The target is a DUF2835 domain-containing protein from Gammaproteobacteria.

Target sequence: MNQIVVDIHIDSEEVLKAYHGAEFVYAQALDGRRIRFPVNILWSFIGHDGIHGRFVITYNDHNKFERVERL

Starting nanobody, numbered sequentially along the chain: QVQLVESGGGLVQAGGSLRLSCAASGSIFGINAMGWYRQAPGKERELVAAIFNRGVALYADSVKGRFTISRDNAKNTVYLQMNSLKPEDTAVYYCNFLKFRDSFDSADRIAYWGKGTPVTVSS

All structures here are predicted, and every verdict on binding is computed from their interfaces rather than measured.

## Round 1: positions 50 and 104

Ala50→Val in CDR2 and Phe104→Leu in CDR3 make the nanobody less likely to bind, by the model. Valine rests against target Tyr19 just as alanine does. Phe104 fills a largely hydrophobic patch on the target, and the smaller leucine loses Ile35, Phe37 and Ile57 there, although it adds a backbone hydrogen bond to target Asn63. Poorer filling is a plausible cause, but the two mutations are not tested separately.

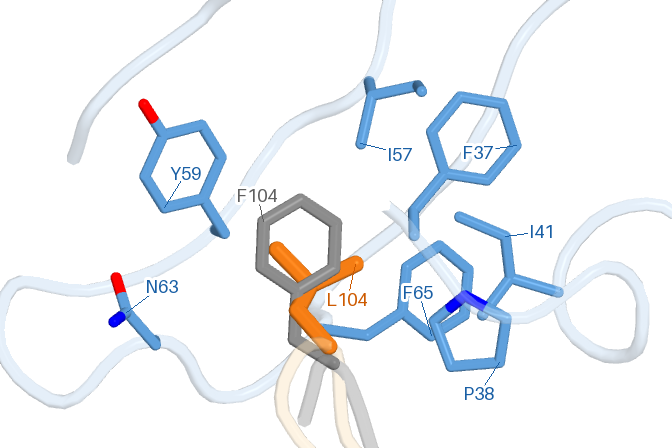
Phe104→Leu, with the old side chain in gray, the new one in orange and target residues, including Phe37, Ile41 and Phe65, in blue. In every panel, a dashed line is a polar contact in that particular model; the description keeps to bonds found in a majority of the models.

## Round 2: position 100

Phe100→Trp, alone in CDR3, lowers the modelled likelihood of binding. Either ring lies against target Asn40 and Trp43, so the larger one finds no new partner. Elsewhere, binder Asn96 loses part of its hold on target Tyr19, and binder Phe104 loses target Tyr59. The extra bulk may shift the interface at a cost that new CDR2 contacts cannot repay.

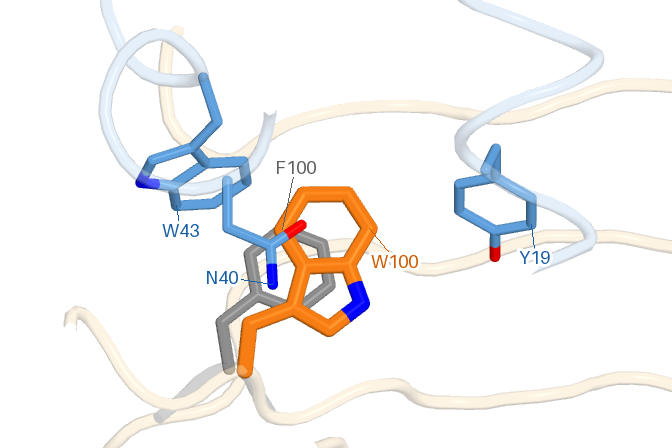
Phe100→Trp beside target Tyr19, Asn40 and Trp43.

## Round 3: positions 52 and 56

With Phe52→Trp and Val56→Tyr in CDR2, the model finds binding less likely. Tryptophan keeps target Tyr19, Trp43 and Ile46 and adds Val15, while tyrosine keeps target Ile46 and Gly47 but loses His48. Binder Arg109 also loses its hydrogen bond to target Asn40. Two enlarged side chains so close together may be more than this surface accommodates.

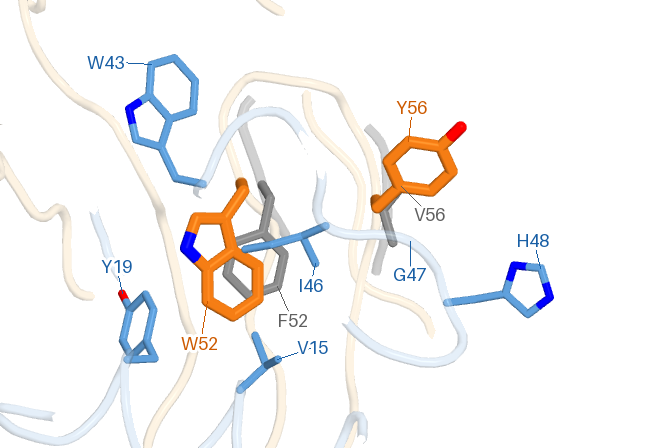
Phe52→Trp and Val56→Tyr with target Val15, Tyr19, Trp43, Ile46 and His48.

## Round 4: positions 98 and 100

The CDR3 pair Leu98→Lys and Phe100→Leu gives a design predicted to be less likely to bind. Lysine still touches target Tyr19 and adds a hydrogen bond to its backbone, but binder Asn96 loses contacts with that tyrosine. Leu100 holds target Trp43 and no longer reaches Asn40. Either the smaller side chain or the cost of partly burying a charge could be responsible.

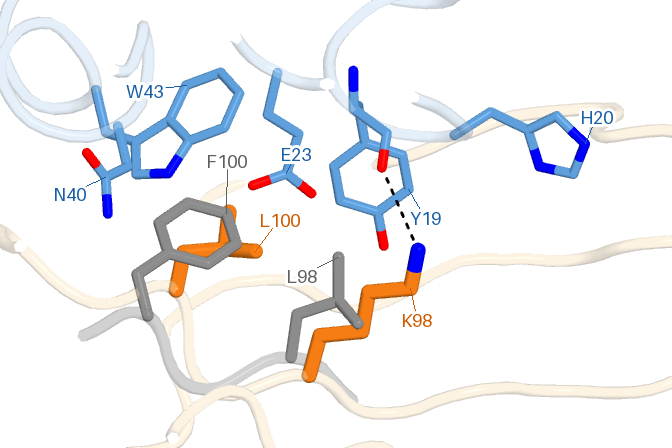
Leu98→Lys and Phe100→Leu near target Tyr19, Asn40 and Trp43.

## Round 5: positions 52 and 58

Binding becomes far less likely, by the model, with Phe52→Ile and Leu58→Thr. Beforehand, Phe52 spans target Tyr19, Trp43 and Ile46, and Leu58 covers target Ser12, Val15, Leu16 and His48. The mutant cannot be placed reliably on the target, so its contacts are unknown. Shorter, beta-branched side chains probably cover this mostly nonpolar surface poorly.

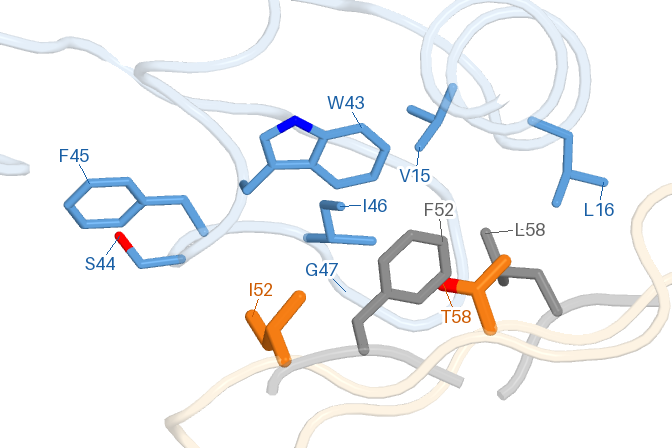
Phe52→Ile and Leu58→Thr with target Val15, Leu16, Trp43 and Ile46.

## Round 6: positions 102 and 109

Asp102→Leu and Arg109→Lys in CDR3 make the nanobody more likely to bind, by the model. Aspartate only grazes target Phe65, whereas leucine settles against Asn40, Ile41 and Phe65, replacing a charge with hydrocarbon beside two nonpolar residues.

Lys109 keeps arginine's hydrogen bonds to target Asn40 and the Ala18 backbone, trades the Tyr19 backbone for that of Gly21, and leans on Trp43. Both changes make chemical sense, and this round cannot divide the credit. The double mutant replaces the starting sequence as the best design so far.

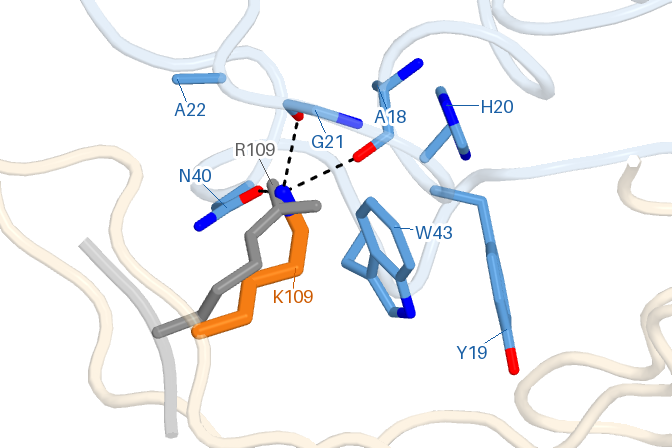
Arg109→Lys among target Ala18, Tyr19, Gly21, Asn40 and Trp43.

## Round 7: position 103

Adding Ser103→Gly in CDR3 reduces the predicted chance of binding. Both residues merely brush target Pro38, Ile41 and Phe65, so the local contacts do not explain it. Glycine may loosen the loop, and farther away CDR1 loses contacts with target Trp43.

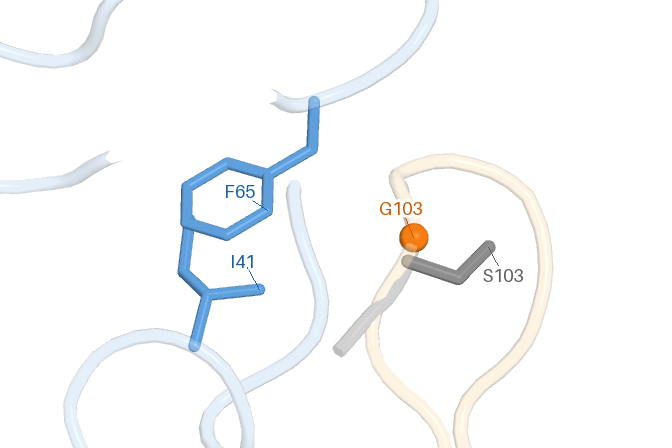
Ser103→Gly near target Ile41 and Phe65.

## Round 8: positions 102 and 106

The model rates Leu102→Val with Ser106→Gln as much less likely to bind. Valine keeps target Ile41 and Phe65 but falls short of Asn40. Gln106 loses serine's faint contact with target Asn40 too, and the backbone hydrogen bond from binder Ala107 to that residue disappears. Together, these losses suggest that CDR3 sits less snugly there.

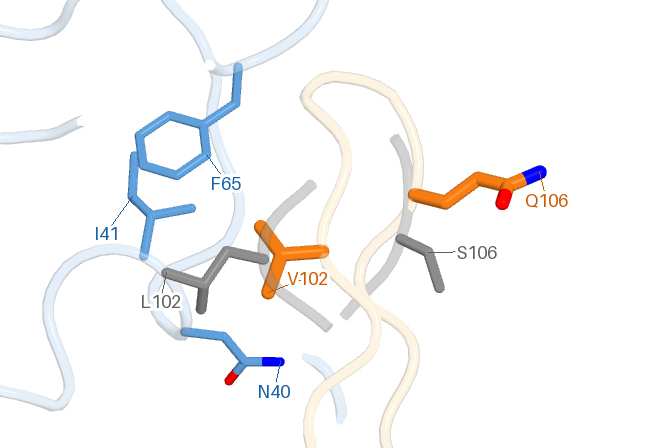
Leu102→Val and Ser106→Gln with target Asn40, Ile41 and Phe65.

## Round 9: positions 58 and 104

Leu58→Tyr and Phe104→Tyr leave the design far less likely to bind in the prediction. Tyr58 keeps most of leucine's partners and adds a hydrogen bond to the backbone of target Gly47. Tyr104, however, retains only target Phe37 and Phe65, losing Ile35, Ile57, Tyr59, Asn63 and Lys64. A hydroxyl is costly to bury among nonpolar residues, which makes position 104 the likelier, though unproven, cause.

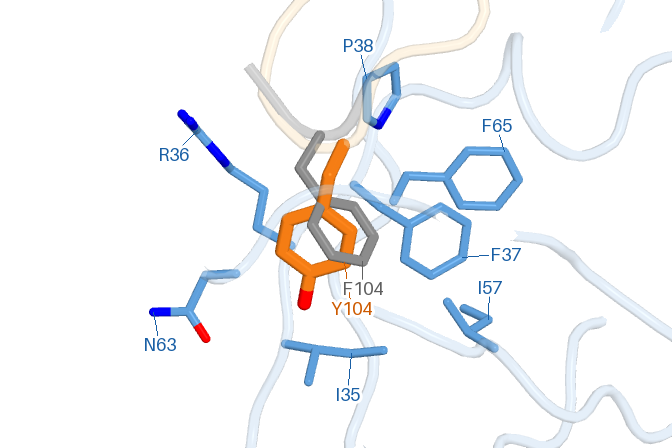
Phe104→Tyr with target Ile35, Phe37, Ile57 and Phe65.

## Round 10: positions 59 and 106

The binder mutations Tyr59→Lys in CDR2 and Ser106→Tyr in CDR3 sharply cut the computed likelihood of binding. Position 59 skims target Leu16 either way, and position 106 exchanges light contact with target Pro38 and Asn40 for light contact with Phe24 and Pro38. Some packing is lost elsewhere, but the contacts do not account for so large a drop.

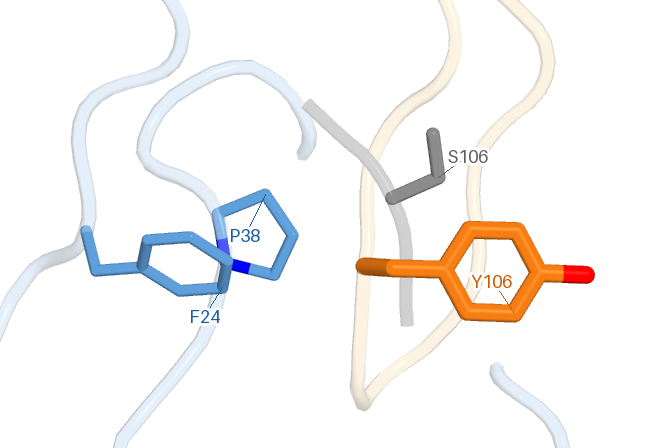
Ser106→Tyr beside target Phe24 and Pro38.

## Round 11: positions 33 and 54

With Ala33→Gly in CDR1 and Arg54→Gln in CDR2, the model finds binding more likely. Arg54 hydrogen-bonds to the backbone of target Ser44 but sits near the target's Arg70, another positive charge. Neutral glutamine removes that likely repulsion and bonds to the backbones of target Trp43 and Ile46.

Glycine gives up most of alanine's contact with target Tyr19 and Trp43, so glutamine is the easier explanation, although neither mutation is isolated. Both join the best design so far.

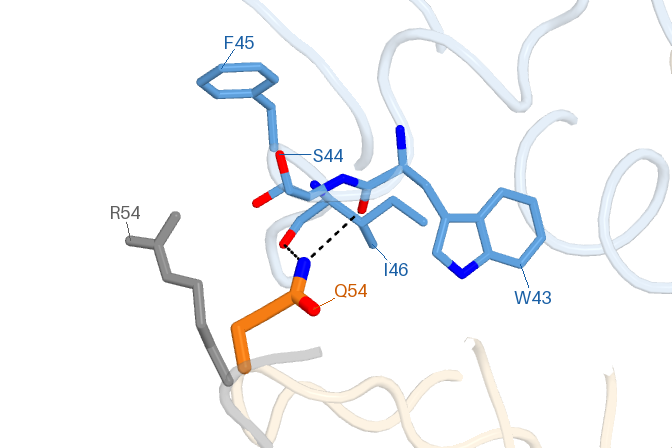
Arg54→Gln alongside target Trp43, Ser44, Phe45 and Ile46.

## Round 12: position 98

Leu98→Ile on its own raises the predicted chance of binding. Leucine touches target Tyr19, while isoleucine touches both Tyr19 and Trp43. Binder Lys109 also comes to rest on target Tyr19. Since the two isomers are alike in size and hydrophobicity, the gain probably comes from shape. Ile98 is carried forward.

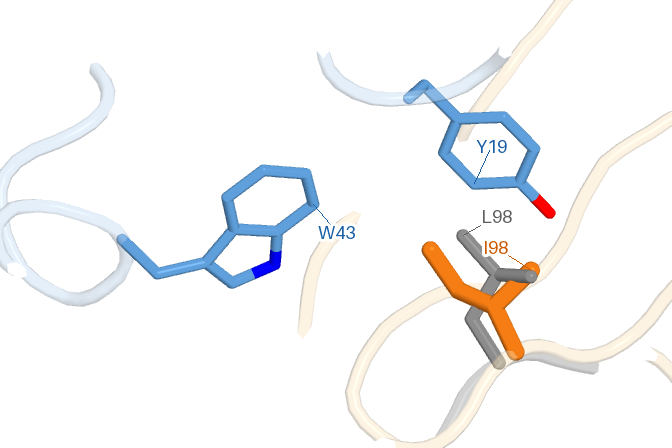
Leu98→Ile with target Tyr19 and Trp43.

## Round 13: positions 50 and 109

Ala50→Val combined with the reversion Lys109→Arg is less likely to bind, by the model. Position 50 again touches target Tyr19 either way. Arginine hydrogen-bonds to target Asn40 and the Ala18 and Tyr19 backbones, but lacks lysine's packing against Tyr19 and Trp43. Binder Phe52 also loses target Tyr19. Crowding by valine would fit both this result and round 1, but the lost lysine contacts could matter as much.

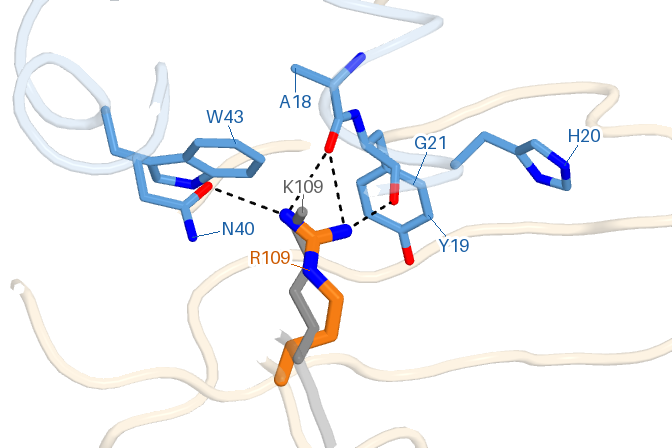
Lys109→Arg among target Ala18, Tyr19, Gly21, Asn40 and Trp43.

## Round 14: position 35

A single CDR1 mutation, Gly35→Ile, makes binding far less likely in the model. The glycine backbone hydrogen-bonds to target Tyr19, whereas isoleucine makes no consistent contact with the target. The binder's framework Tyr37 also loses its packing against target Tyr19 and its hydrogen bond to His20. Having no side chain at position 35 seems to leave the room that the target's tyrosine needs.

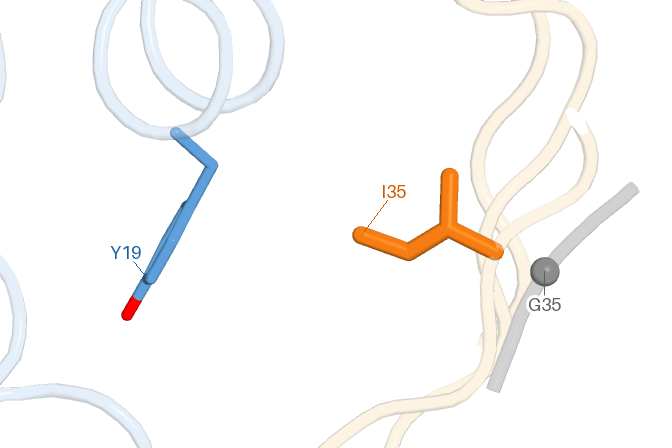
Gly35→Ile next to target Tyr19.

## Round 15: positions 58 and 98

The predicted likelihood of binding falls steeply with Leu58→Ala and Ile98→Tyr. Alanine reaches only target Leu16, giving up Ser12, Val15 and His48. Tyr98 keeps target Tyr19 but loses the Trp43 contact gained in round 12. One side chain appears too short and the other poorly shaped, and either could drive the result.

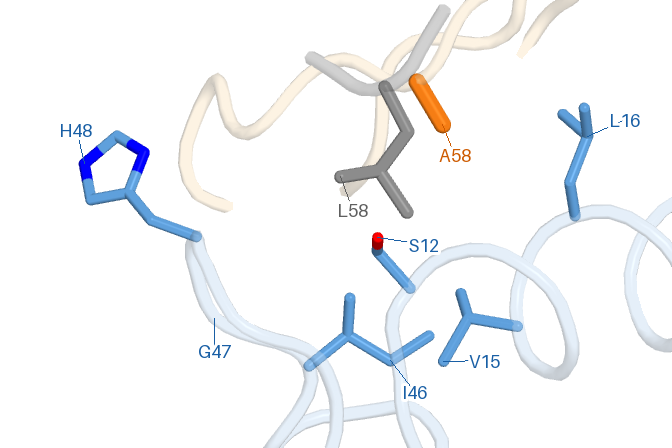
Leu58→Ala with target Ser12, Val15, Leu16 and His48.

## Round 16: positions 56 and 104

Val56→Leu and Phe104→Ile yield a design that the model considers much less likely to bind. Leu56 keeps valine's contacts with target Ile46, Gly47 and His48. Ile104 holds only target Phe37 and Asn63 out of the broad patch that phenylalanine covers. As in round 1, an aliphatic side chain seems a poor substitute for the flat ring.

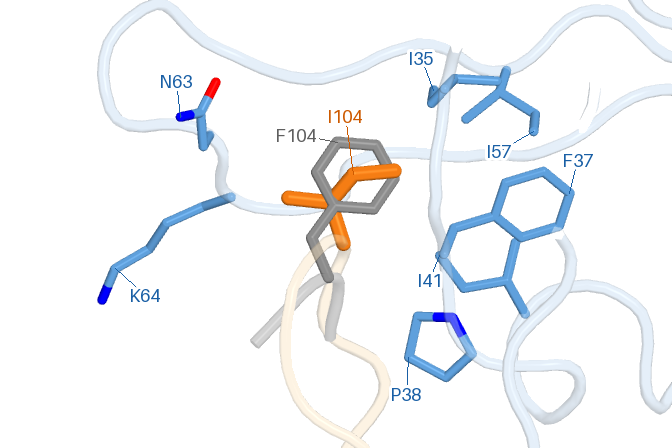
Phe104→Ile with target Ile35, Phe37, Ile57 and Asn63.

## Round 17: positions 52 and 58

After Phe52→Gly and Leu58→Asn, binding is predicted to be far less likely. The original pair covers the target from Val15, Leu16 and Tyr19 across to Trp43, Ile46 and His48. As in round 5, no trustworthy arrangement of the complex emerges. Removing the ring and making the leucine position polar presumably strips away much of CDR2's hydrophobic contact.

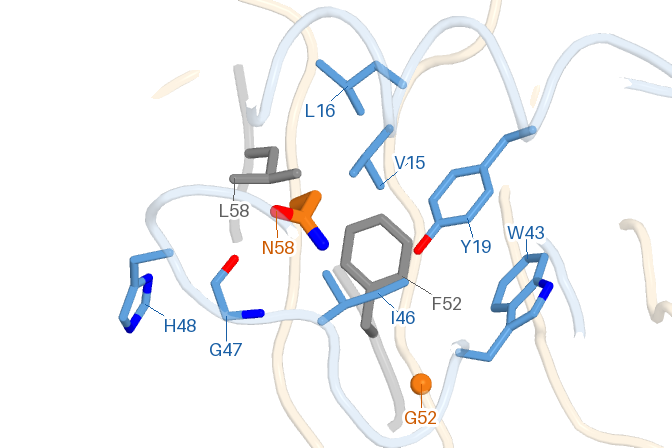
Phe52→Gly and Leu58→Asn with target Val15, Leu16, Tyr19, Trp43 and Ile46.

## Round 18: positions 96 and 102

Asn96→Ser and Leu102→Val in CDR3 make the nanobody much less likely to bind, by the model. Serine keeps the backbone hydrogen bond to target Tyr19 but loses asparagine's side-chain hydrogen bond and packing. Valine loses target Asn40, as in round 8. Both replacements look too short, although their effects cannot be separated.

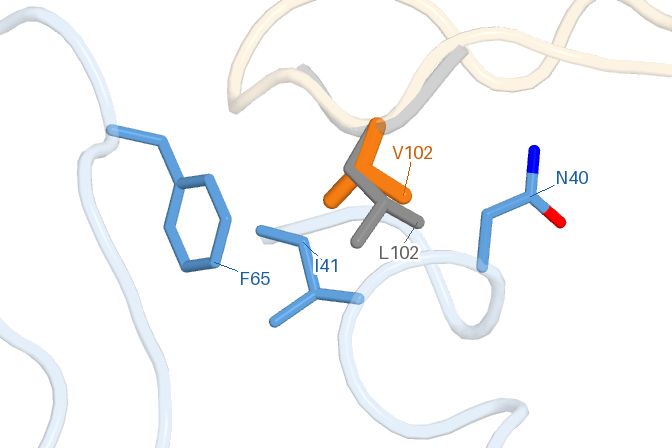
Leu102→Val beside target Asn40, Ile41 and Phe65.

## The best design and what the target wants

The best design overall comes from round 12 and carries Ala33→Gly, Arg54→Gln, Leu98→Ile, Asp102→Leu and Arg109→Lys. By the model, it is far more likely to bind than the starting nanobody.

Final sequence: QVQLVESGGGLVQAGGSLRLSCAASGSIFGINGMGWYRQAPGKERELVAAIFNQGVALYADSVKGRFTISRDNAKNTVYLQMNSLKPEDTAVYYCNFIKFRLSFDSADKIAYWGKGTPVTVSS

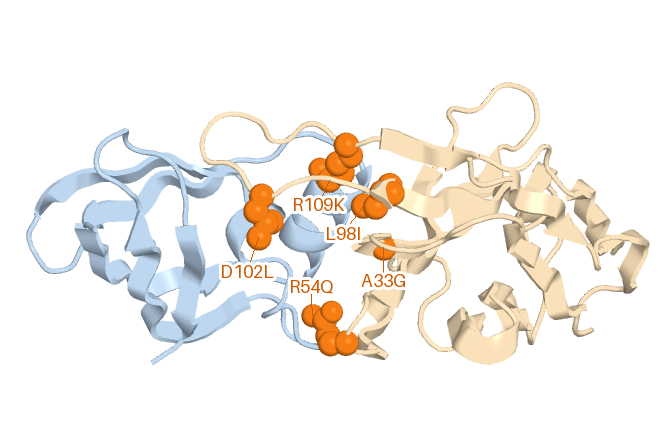
The whole final complex, with the target in pale blue, the binder in pale orange and the side chains that differ from the start as orange spheres.

The predictions favor a binder that fits closely around target Tyr19. On the nanobody, that means small residues at Gly35 and Ala50, hydrogen bonds from Asn96, and packing from Tyr37 and Leu47. Binder Phe52, Ile98 and Lys109 each bridge target Tyr19 and Trp43, while binder Phe100 covers target Asn40 and Trp43.

Around this core, the predictions favor hydrophobic side chains of a particular size. Binder Leu58 suits the target helix at Val15 and Leu16, binder Leu102 reaches target Asn40, Ile41 and Phe65, and binder Phe104 fills the patch around target Phe37 and Ile57. Near target Arg70, a neutral hydrogen-bonding residue such as binder Gln54 appears preferable to a positive charge.

The model disfavors bulk at binder position 35, tryptophan at 100 and glycine at 103, each tested alone. With less certainty about individual residues, the paired mutations also argue against small or polar replacements at 52 and 58, shorter side chains at 96 and 102, and leucine, isoleucine or tyrosine in place of Phe104.